A nanobody against molluscan Protein C10

The starting design is a 121-residue nanobody set against a largely helical face of Protein C10 from Mollusca. Every structure and outcome here is a computer model's prediction, and none comes from a laboratory measurement.

Target sequence: MAAPLQHFSLQDCKNALSDVLDALKEGENFQRLEEAKISAGNDMLRTMQIVFPVATNIQMTVIERYGFPPDGEGIIRFTQAVKMYEKQDEEIQQLNHALKTLLIPSVTVVPSGPEQHNGS

Starting nanobody: QVQLVESGGGSVQAGGSLRLSCAASGVVSSVRTLGWFRQAPGKQREFVAAINLGIDIIYYADSVKGRFTITRDNAKNTMYLQMDSLKPEDTAVYYCNALSGPIPERTHTYWGQGTQVTVSS

Predicted complex (target, then binder):
């Protein structure tokens, strides 16, 4: 499982995670994310449809600078590298936790369940 | 385009276990989020669990947390939902869900046909 990481060191991982966090917090990106979260509300399906794609697109742009293809495979490979380094580095654990917290605020199960919407 | 096929549903007594599978085919390299939803008769479809592949976030509905576990086998393009300590209120049709696309305005949502889970007292 080490082949995808031949040019992606522990320090690169820290830098990449920091860069992703910075990009997500940048004014225009942050506003796009907040608007998406408000639009999605407590609906996990809408969060998956609206919030995740905004965040993932920003993430793809950043990790491309670290040699990951800007697509689903690149994101998967980046995530695998983060999981590997997270096991051995507390700062990466903290950065990864911050990233996850930024993208998905607490989602509580609401008795009404996920809403259907986007009428035709 | 992505196709999803659920399997593993069935009938079980309360306290029992089932493992659902969701096999993905087609342009699976574009899939960024996988999830499980369920719909009981007369109720709206509700969220069960999801995994975001870009950040490796696994998220569970409170009603299943601690009892259900989502996992993935990337080599087989298959997602699993291990359901333990099943209760009658878990009775529903379970749907797997995938979102694909590189950007928000080109994100496509895919659903499987569903698999029935019935939990009797």

Numbering runs sequentially along each chain and follows no antibody scheme. The binder's framework residues Phe37, Phe47 and Trp111 cover the target's Met44, Leu45 and Met48. CDR1 lies over target Met48, Phe52 and Thr56. CDR2 reaches target Thr79 and the stretch from Leu99 to Ile104, and its Asp56 forms a salt bridge with target Lys83. CDR3 runs along the target from Met48 to Asn57.

Variant 1. N97D changes a CDR3 asparagine that only grazes the target's Leu45 and Met48. If tested, it is predicted to come out behind the starting design, which is kept. The variant has no reliable modelled pose, so its contacts cannot be read. One possibility is that a negative charge is costly so close to hydrophobic side chains, where water has little access.

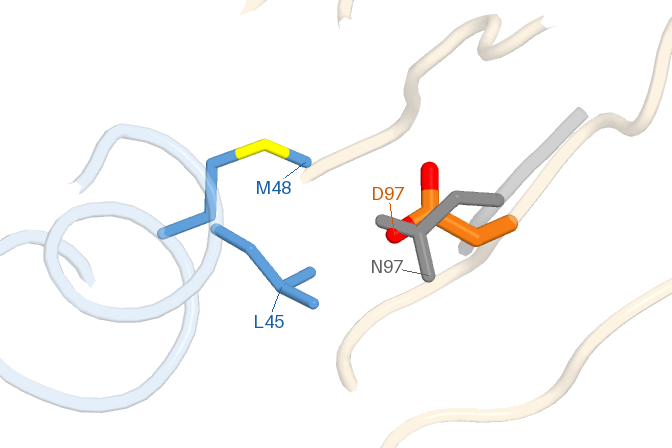
N97D beside target Leu45 and Met48, with the old side chain in gray, the new one in orange and target residues in blue. Each close-up shows one of several predicted models, with close polar atoms joined by dashes; only those that persist from model to model count as bonds in the text.

Variant 2. R32Y replaces a CDR1 arginine that rests against the target's Thr56. The edit is a predicted gain for binding and is carried forward. Tyr32 keeps the Thr56 contact while the pose shifts. Binder Ser29 gains a backbone-to-backbone hydrogen bond with target Glu73 and binder Pro104 meets target Asn57, though binder Leu99 leaves target Gln49. An aromatic ring probably suits this uncharged patch better than a flexible, charged chain does.

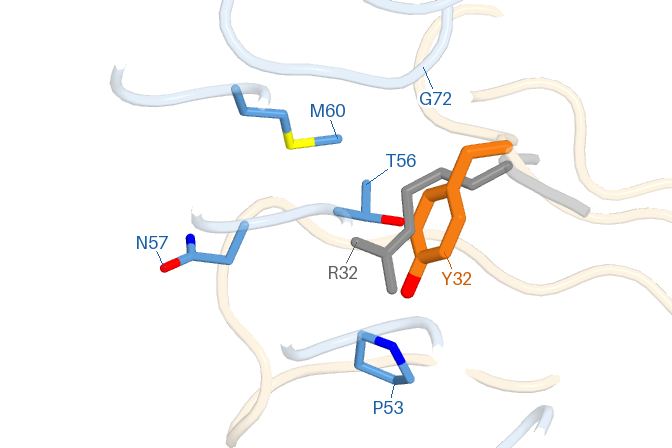
R32Y with target Pro53, Thr56, Asn57, Met60 and Gly72.

Variant 3. L53K alters a CDR2 leucine that now lies against the target's Ile76. Its predicted binding is weaker than that of the best design so far, and Leu53 stays. The lysine still reaches Ile76, but the pose moves. The Ser29 hydrogen bond and the Pro104 contact just gained both disappear, as does the backbone hydrogen bond from binder Gly54 to target Thr79, while binder Leu99 regains target Gln49. Lysine is likely a poorer match than leucine for this hydrophobic neighbor.

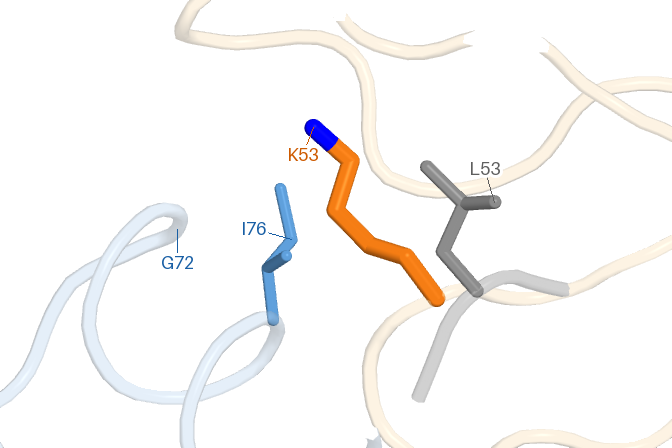
L53K with target Gly72 and Ile76.

Variant 4. L99M edits the binder's CDR3 leucine that sits on target Met48. Modelled binding holds steady, and the edit is not kept. The methionine touches both Met48 and Gln49 of the target. The two side chains are similar in size and both hydrophobic, so they probably do much the same job.

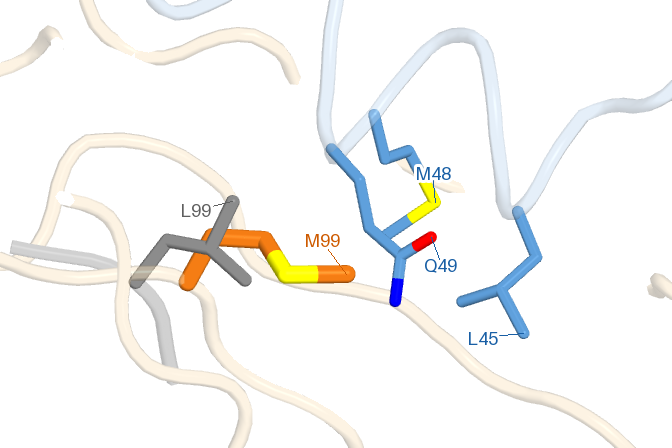
L99M with target Leu45, Met48 and Gln49.

Variant 5. L53F returns to the binder leucine beside target Ile76. This variant is expected to fall behind the best design so far and is dropped. In a shifted pose, Phe53 keeps the Ile76 contact and adds a backbone hydrogen bond to target Thr79, and binder Leu99 reaches target Gln49. These contacts do not explain the loss. With both lysine and phenylalanine trailing leucine, the site may depend on shape as well as hydrophobicity.

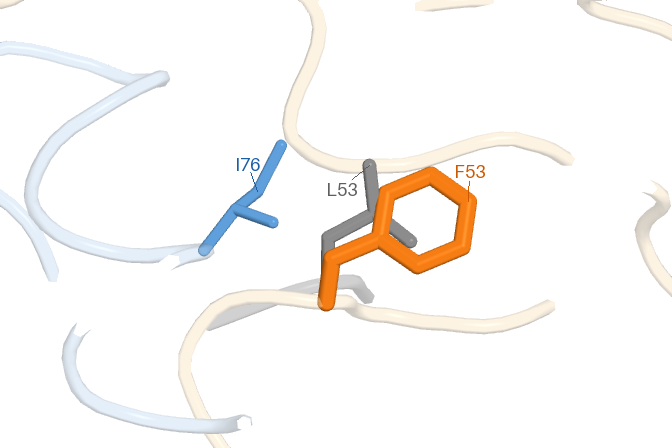
L53F with target Ile76.

Variant 6. I57S changes a CDR2 isoleucine that leans on the target's Lys100. The prediction is a gain for binding, and the edit joins R32Y in the best design so far. Ser57 only brushes Lys100, but the pose adjusts so that binder Ile55 takes up contact with that lysine and binder Leu99 meets target Gln49. A smaller, polar residue may sit more comfortably by the charged side chain and leave the loop room to settle.

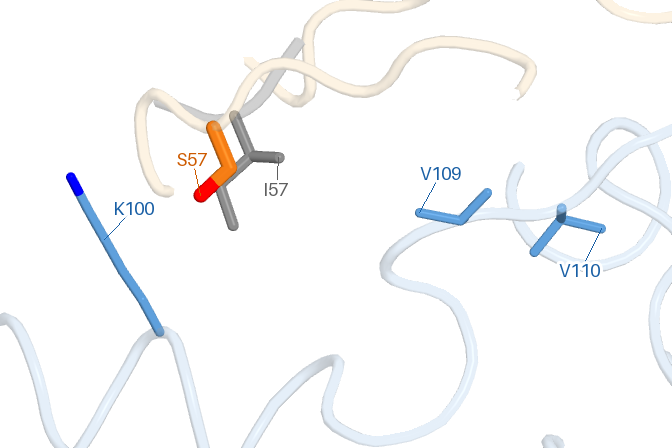
I57S with target Lys100, Val109 and Val110.

Variant 7. Y59G removes the CDR2 tyrosine ring that lies against the target's Met44 and Phe52. Predicted binding is far weaker than that of the best design so far, so Tyr59 stays. The glycine makes no lasting contact with the target. As the pose shifts, binder Pro102 loses target Thr56 and binder Thr109 loses its hydrogen bond to target Gln49. The ring probably both covers hydrophobic surface and steadies the position of the whole nanobody.

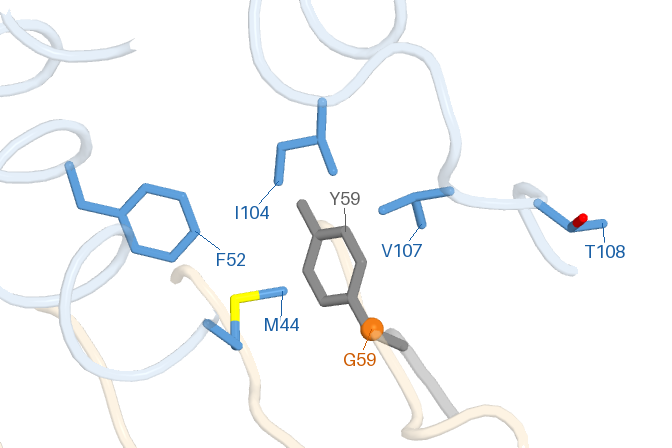
Y59G with target Met44, Phe52, Ile104, Val107 and Thr108.

Variant 8. T109L replaces the CDR3 threonine that hydrogen-bonds to the target's Gln49. Computed binding is about the same, and the threonine is retained. Leu109 cannot make that side-chain bond and only skims target Leu45 and Gln49, while binder Ala50 loses contact with target Met48. The hydrogen bond therefore seems to be worth little, perhaps because water can satisfy the same groups.

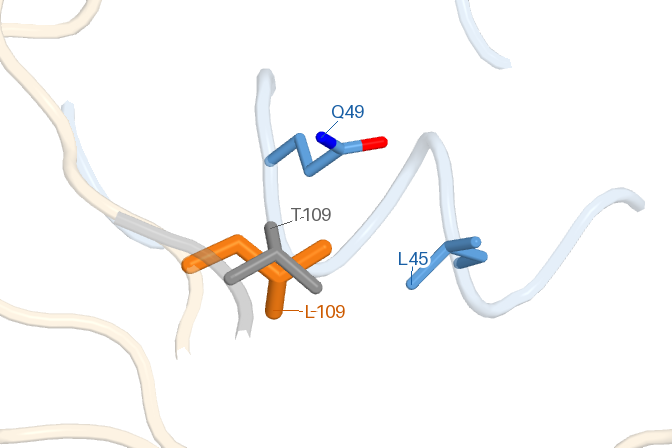
T109L with target Leu45 and Gln49.

Variant 9. Y59E puts an acidic side chain in place of the binder tyrosine on target Met44 and Phe52. It is predicted to come out far behind the best design so far and is discarded. In a shifted pose, Glu59 touches target Met44 and Ile104 but not Phe52. Binder Ile55 also reaches target Ile104, and binder Pro102 again loses target Thr56. Neither glycine nor glutamate supplies a broad ring against Phe52, which is the likely common cause, and glutamate also brings charge to a nonpolar patch.

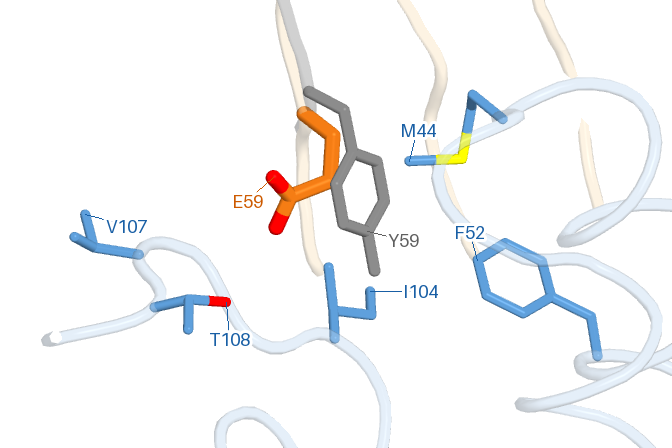
Y59E with target Met44, Phe52, Ile104, Val107 and Thr108.

Variant 10. L34M edits a CDR1 leucine in only marginal contact with the target's Met48. The edit is binding-neutral in the model and is not adopted. Met34 is just as remote from that residue. This position probably serves the nanobody's own core more than the interface.

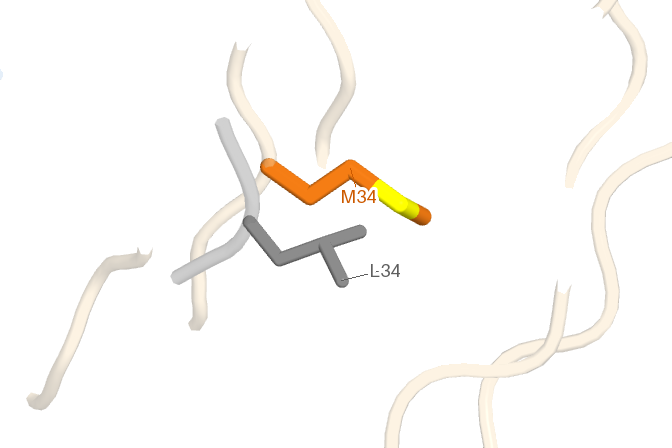
L34M, with no target residue close enough to be drawn.

Variant 11. S57N revisits the binder serine at the edge of target Lys100. Its predicted binding is on par with that of the best design so far, and Ser57 stays. The asparagine makes only glancing contact with target Lys100 and Ile104. Since it matches serine, the earlier gain probably owes more to replacing isoleucine with a modest polar residue than to any bond specific to serine.

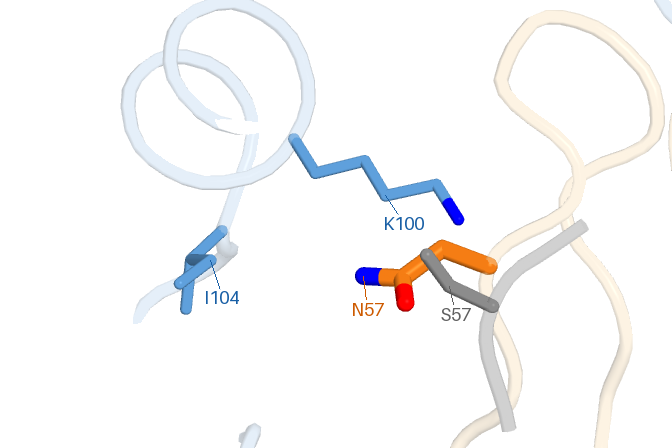
S57N with target Lys100 and Ile104.

Variant 12. T107N changes a CDR3 threonine that rests on the target's Pro53. Modelled binding is steady, and the edit is left out. Asn107 keeps the Pro53 contact, while binder Pro104 loses target Val54. This part of the loop appears to tolerate an exchange of small polar residues.

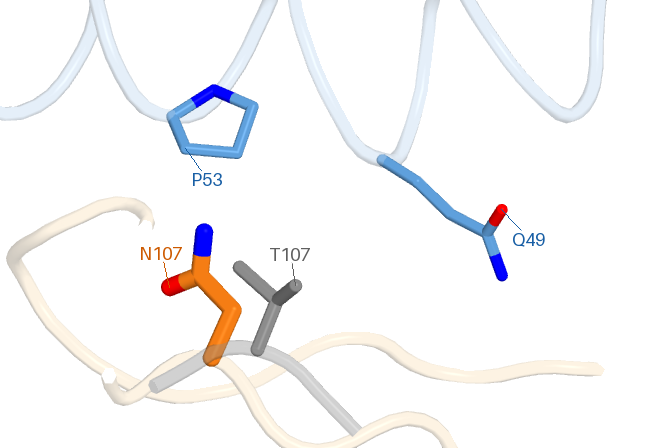
T107N with target Gln49 and Pro53.

Variant 13. G54Y adds a side chain to the CDR2 glycine whose backbone hydrogen-bonds to the target's Thr79. It is expected to come out ahead of the best design so far and is carried forward with R32Y/I57S. Tyr54 keeps that bond and lays its ring against target Thr56, Gly72, Ile75 and Ile76. The pose shifts, and binder Pro104 and Thr107 lose their contacts with target Val54 and Pro53, respectively. The ring likely fills a largely nonpolar space between helices that glycine leaves empty, outweighing those losses.

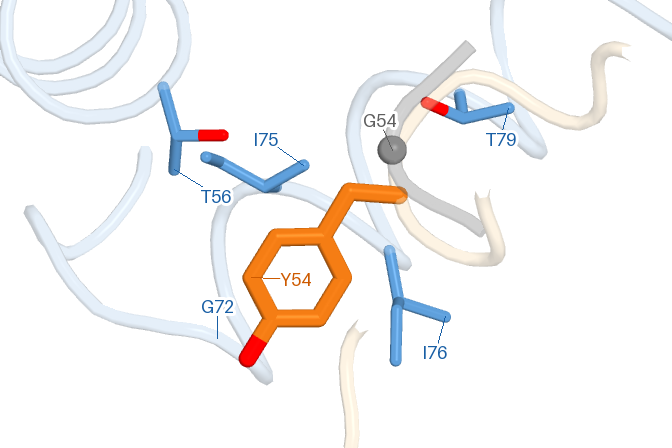
G54Y with target Thr56, Gly72, Ile75, Ile76 and Thr79.

Variant 14. I103Y replaces a CDR3 isoleucine that now just grazes the target's Asn57. The edit is predicted to be binding-neutral and is not kept. Tyr103 comes near target Pro53, Asn57 and Pro70 without settling on any of them. A large ring seems to offer little where the target does not enclose it.

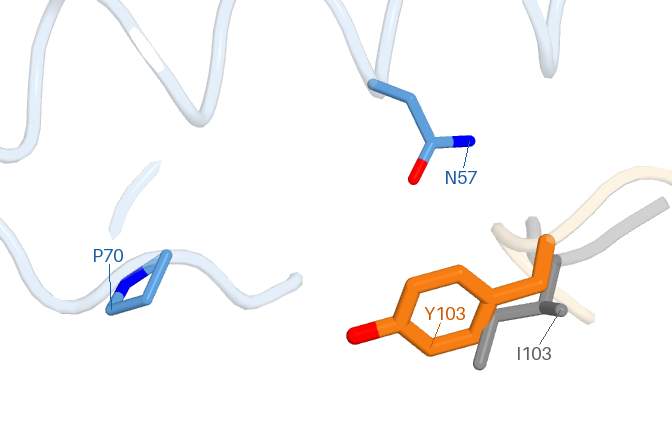
I103Y with target Asn57 and Pro70.

Variant 15. P102L changes the CDR3 proline that now sits against the target's Met60. Computed binding is on par with that of the best design so far, so the proline remains. Leu102 keeps Met60, adds target Thr56 and makes a backbone hydrogen bond to target Asn57. The added contacts do not account for the level result, though losing proline's rigidity might offset them.

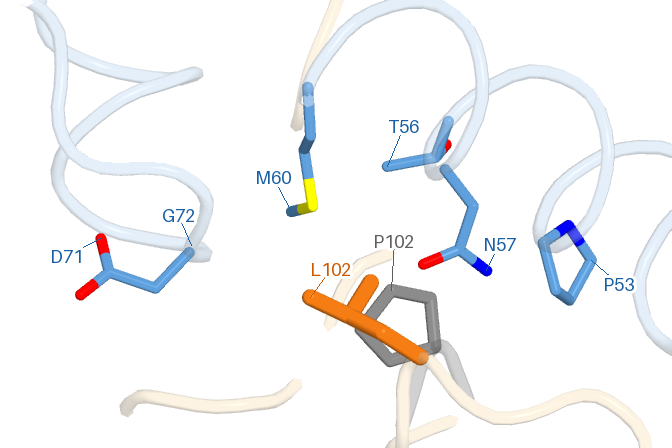
P102L with target Pro53, Thr56, Asn57, Met60, Asp71 and Gly72.

Variant 16. T33V swaps the hydroxyl for a methyl group on a CDR1 threonine touching the target's Met48. Predicted binding is essentially unchanged, and Thr33 stays. The valine touches target Met48 and Phe52, while binder Ala50 loses Met48. The two residues have nearly the same shape, and the small changes in contact may cancel.

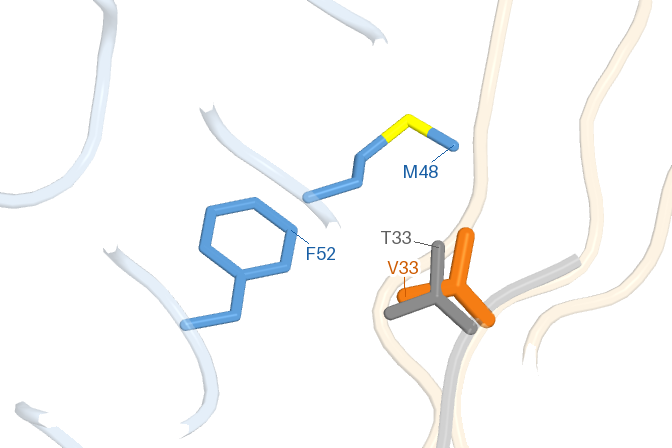
T33V with target Met48 and Phe52.

The best design overall is R32Y/G54Y/I57S. It has a confidently modelled interface and is predicted to bind far better than the starting design. In this complex, binder Tyr32 has moved from its earlier contact and lies against target Phe52 and Pro53, with a hydrogen bond to the backbone of target Met48.

Final nanobody: QVQLVESGGGSVQAGGSLRLSCAASGVVSSVYTLGWFRQAPGKQREFVAAINLYIDSIYYADSVKGRFTITRDNAKNTMYLQMDSLKPEDTAVYYCNALSGPIPERTHTYWGQGTQVTVSS

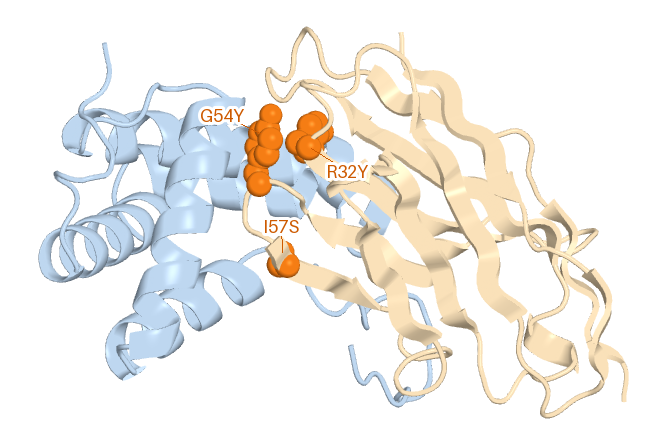
The whole final complex, with the target in pale blue, the binder in pale orange and the side chains that differ from the start as orange spheres.

The predictions favor a binder that covers this target's nonpolar helical surface with well-placed aromatic rings. Binder Tyr59 belongs against target Met44, Phe52 and Ile104, Tyr32 by target Phe52 and Pro53, and Tyr54 against target Thr56, Gly72, Ile75 and Ile76. Leucine is preferred at binder position 53, and a small polar residue, serine or asparagine, at position 57 beside target Lys100. The framework aromatics over target Met44, Leu45 and Met48 and the salt bridge from binder Asp56 to target Lys83 are present in both the starting and final models, though no variant tests them.

The changes to avoid, by these predictions, are above all glycine or glutamate at binder position 59, followed by lysine or phenylalanine at 53 and aspartate at 97. Binder positions 33, 34, 99, 102, 103, 107 and 109 accept the substitutions tried with little predicted effect, even where the new residue adds contacts.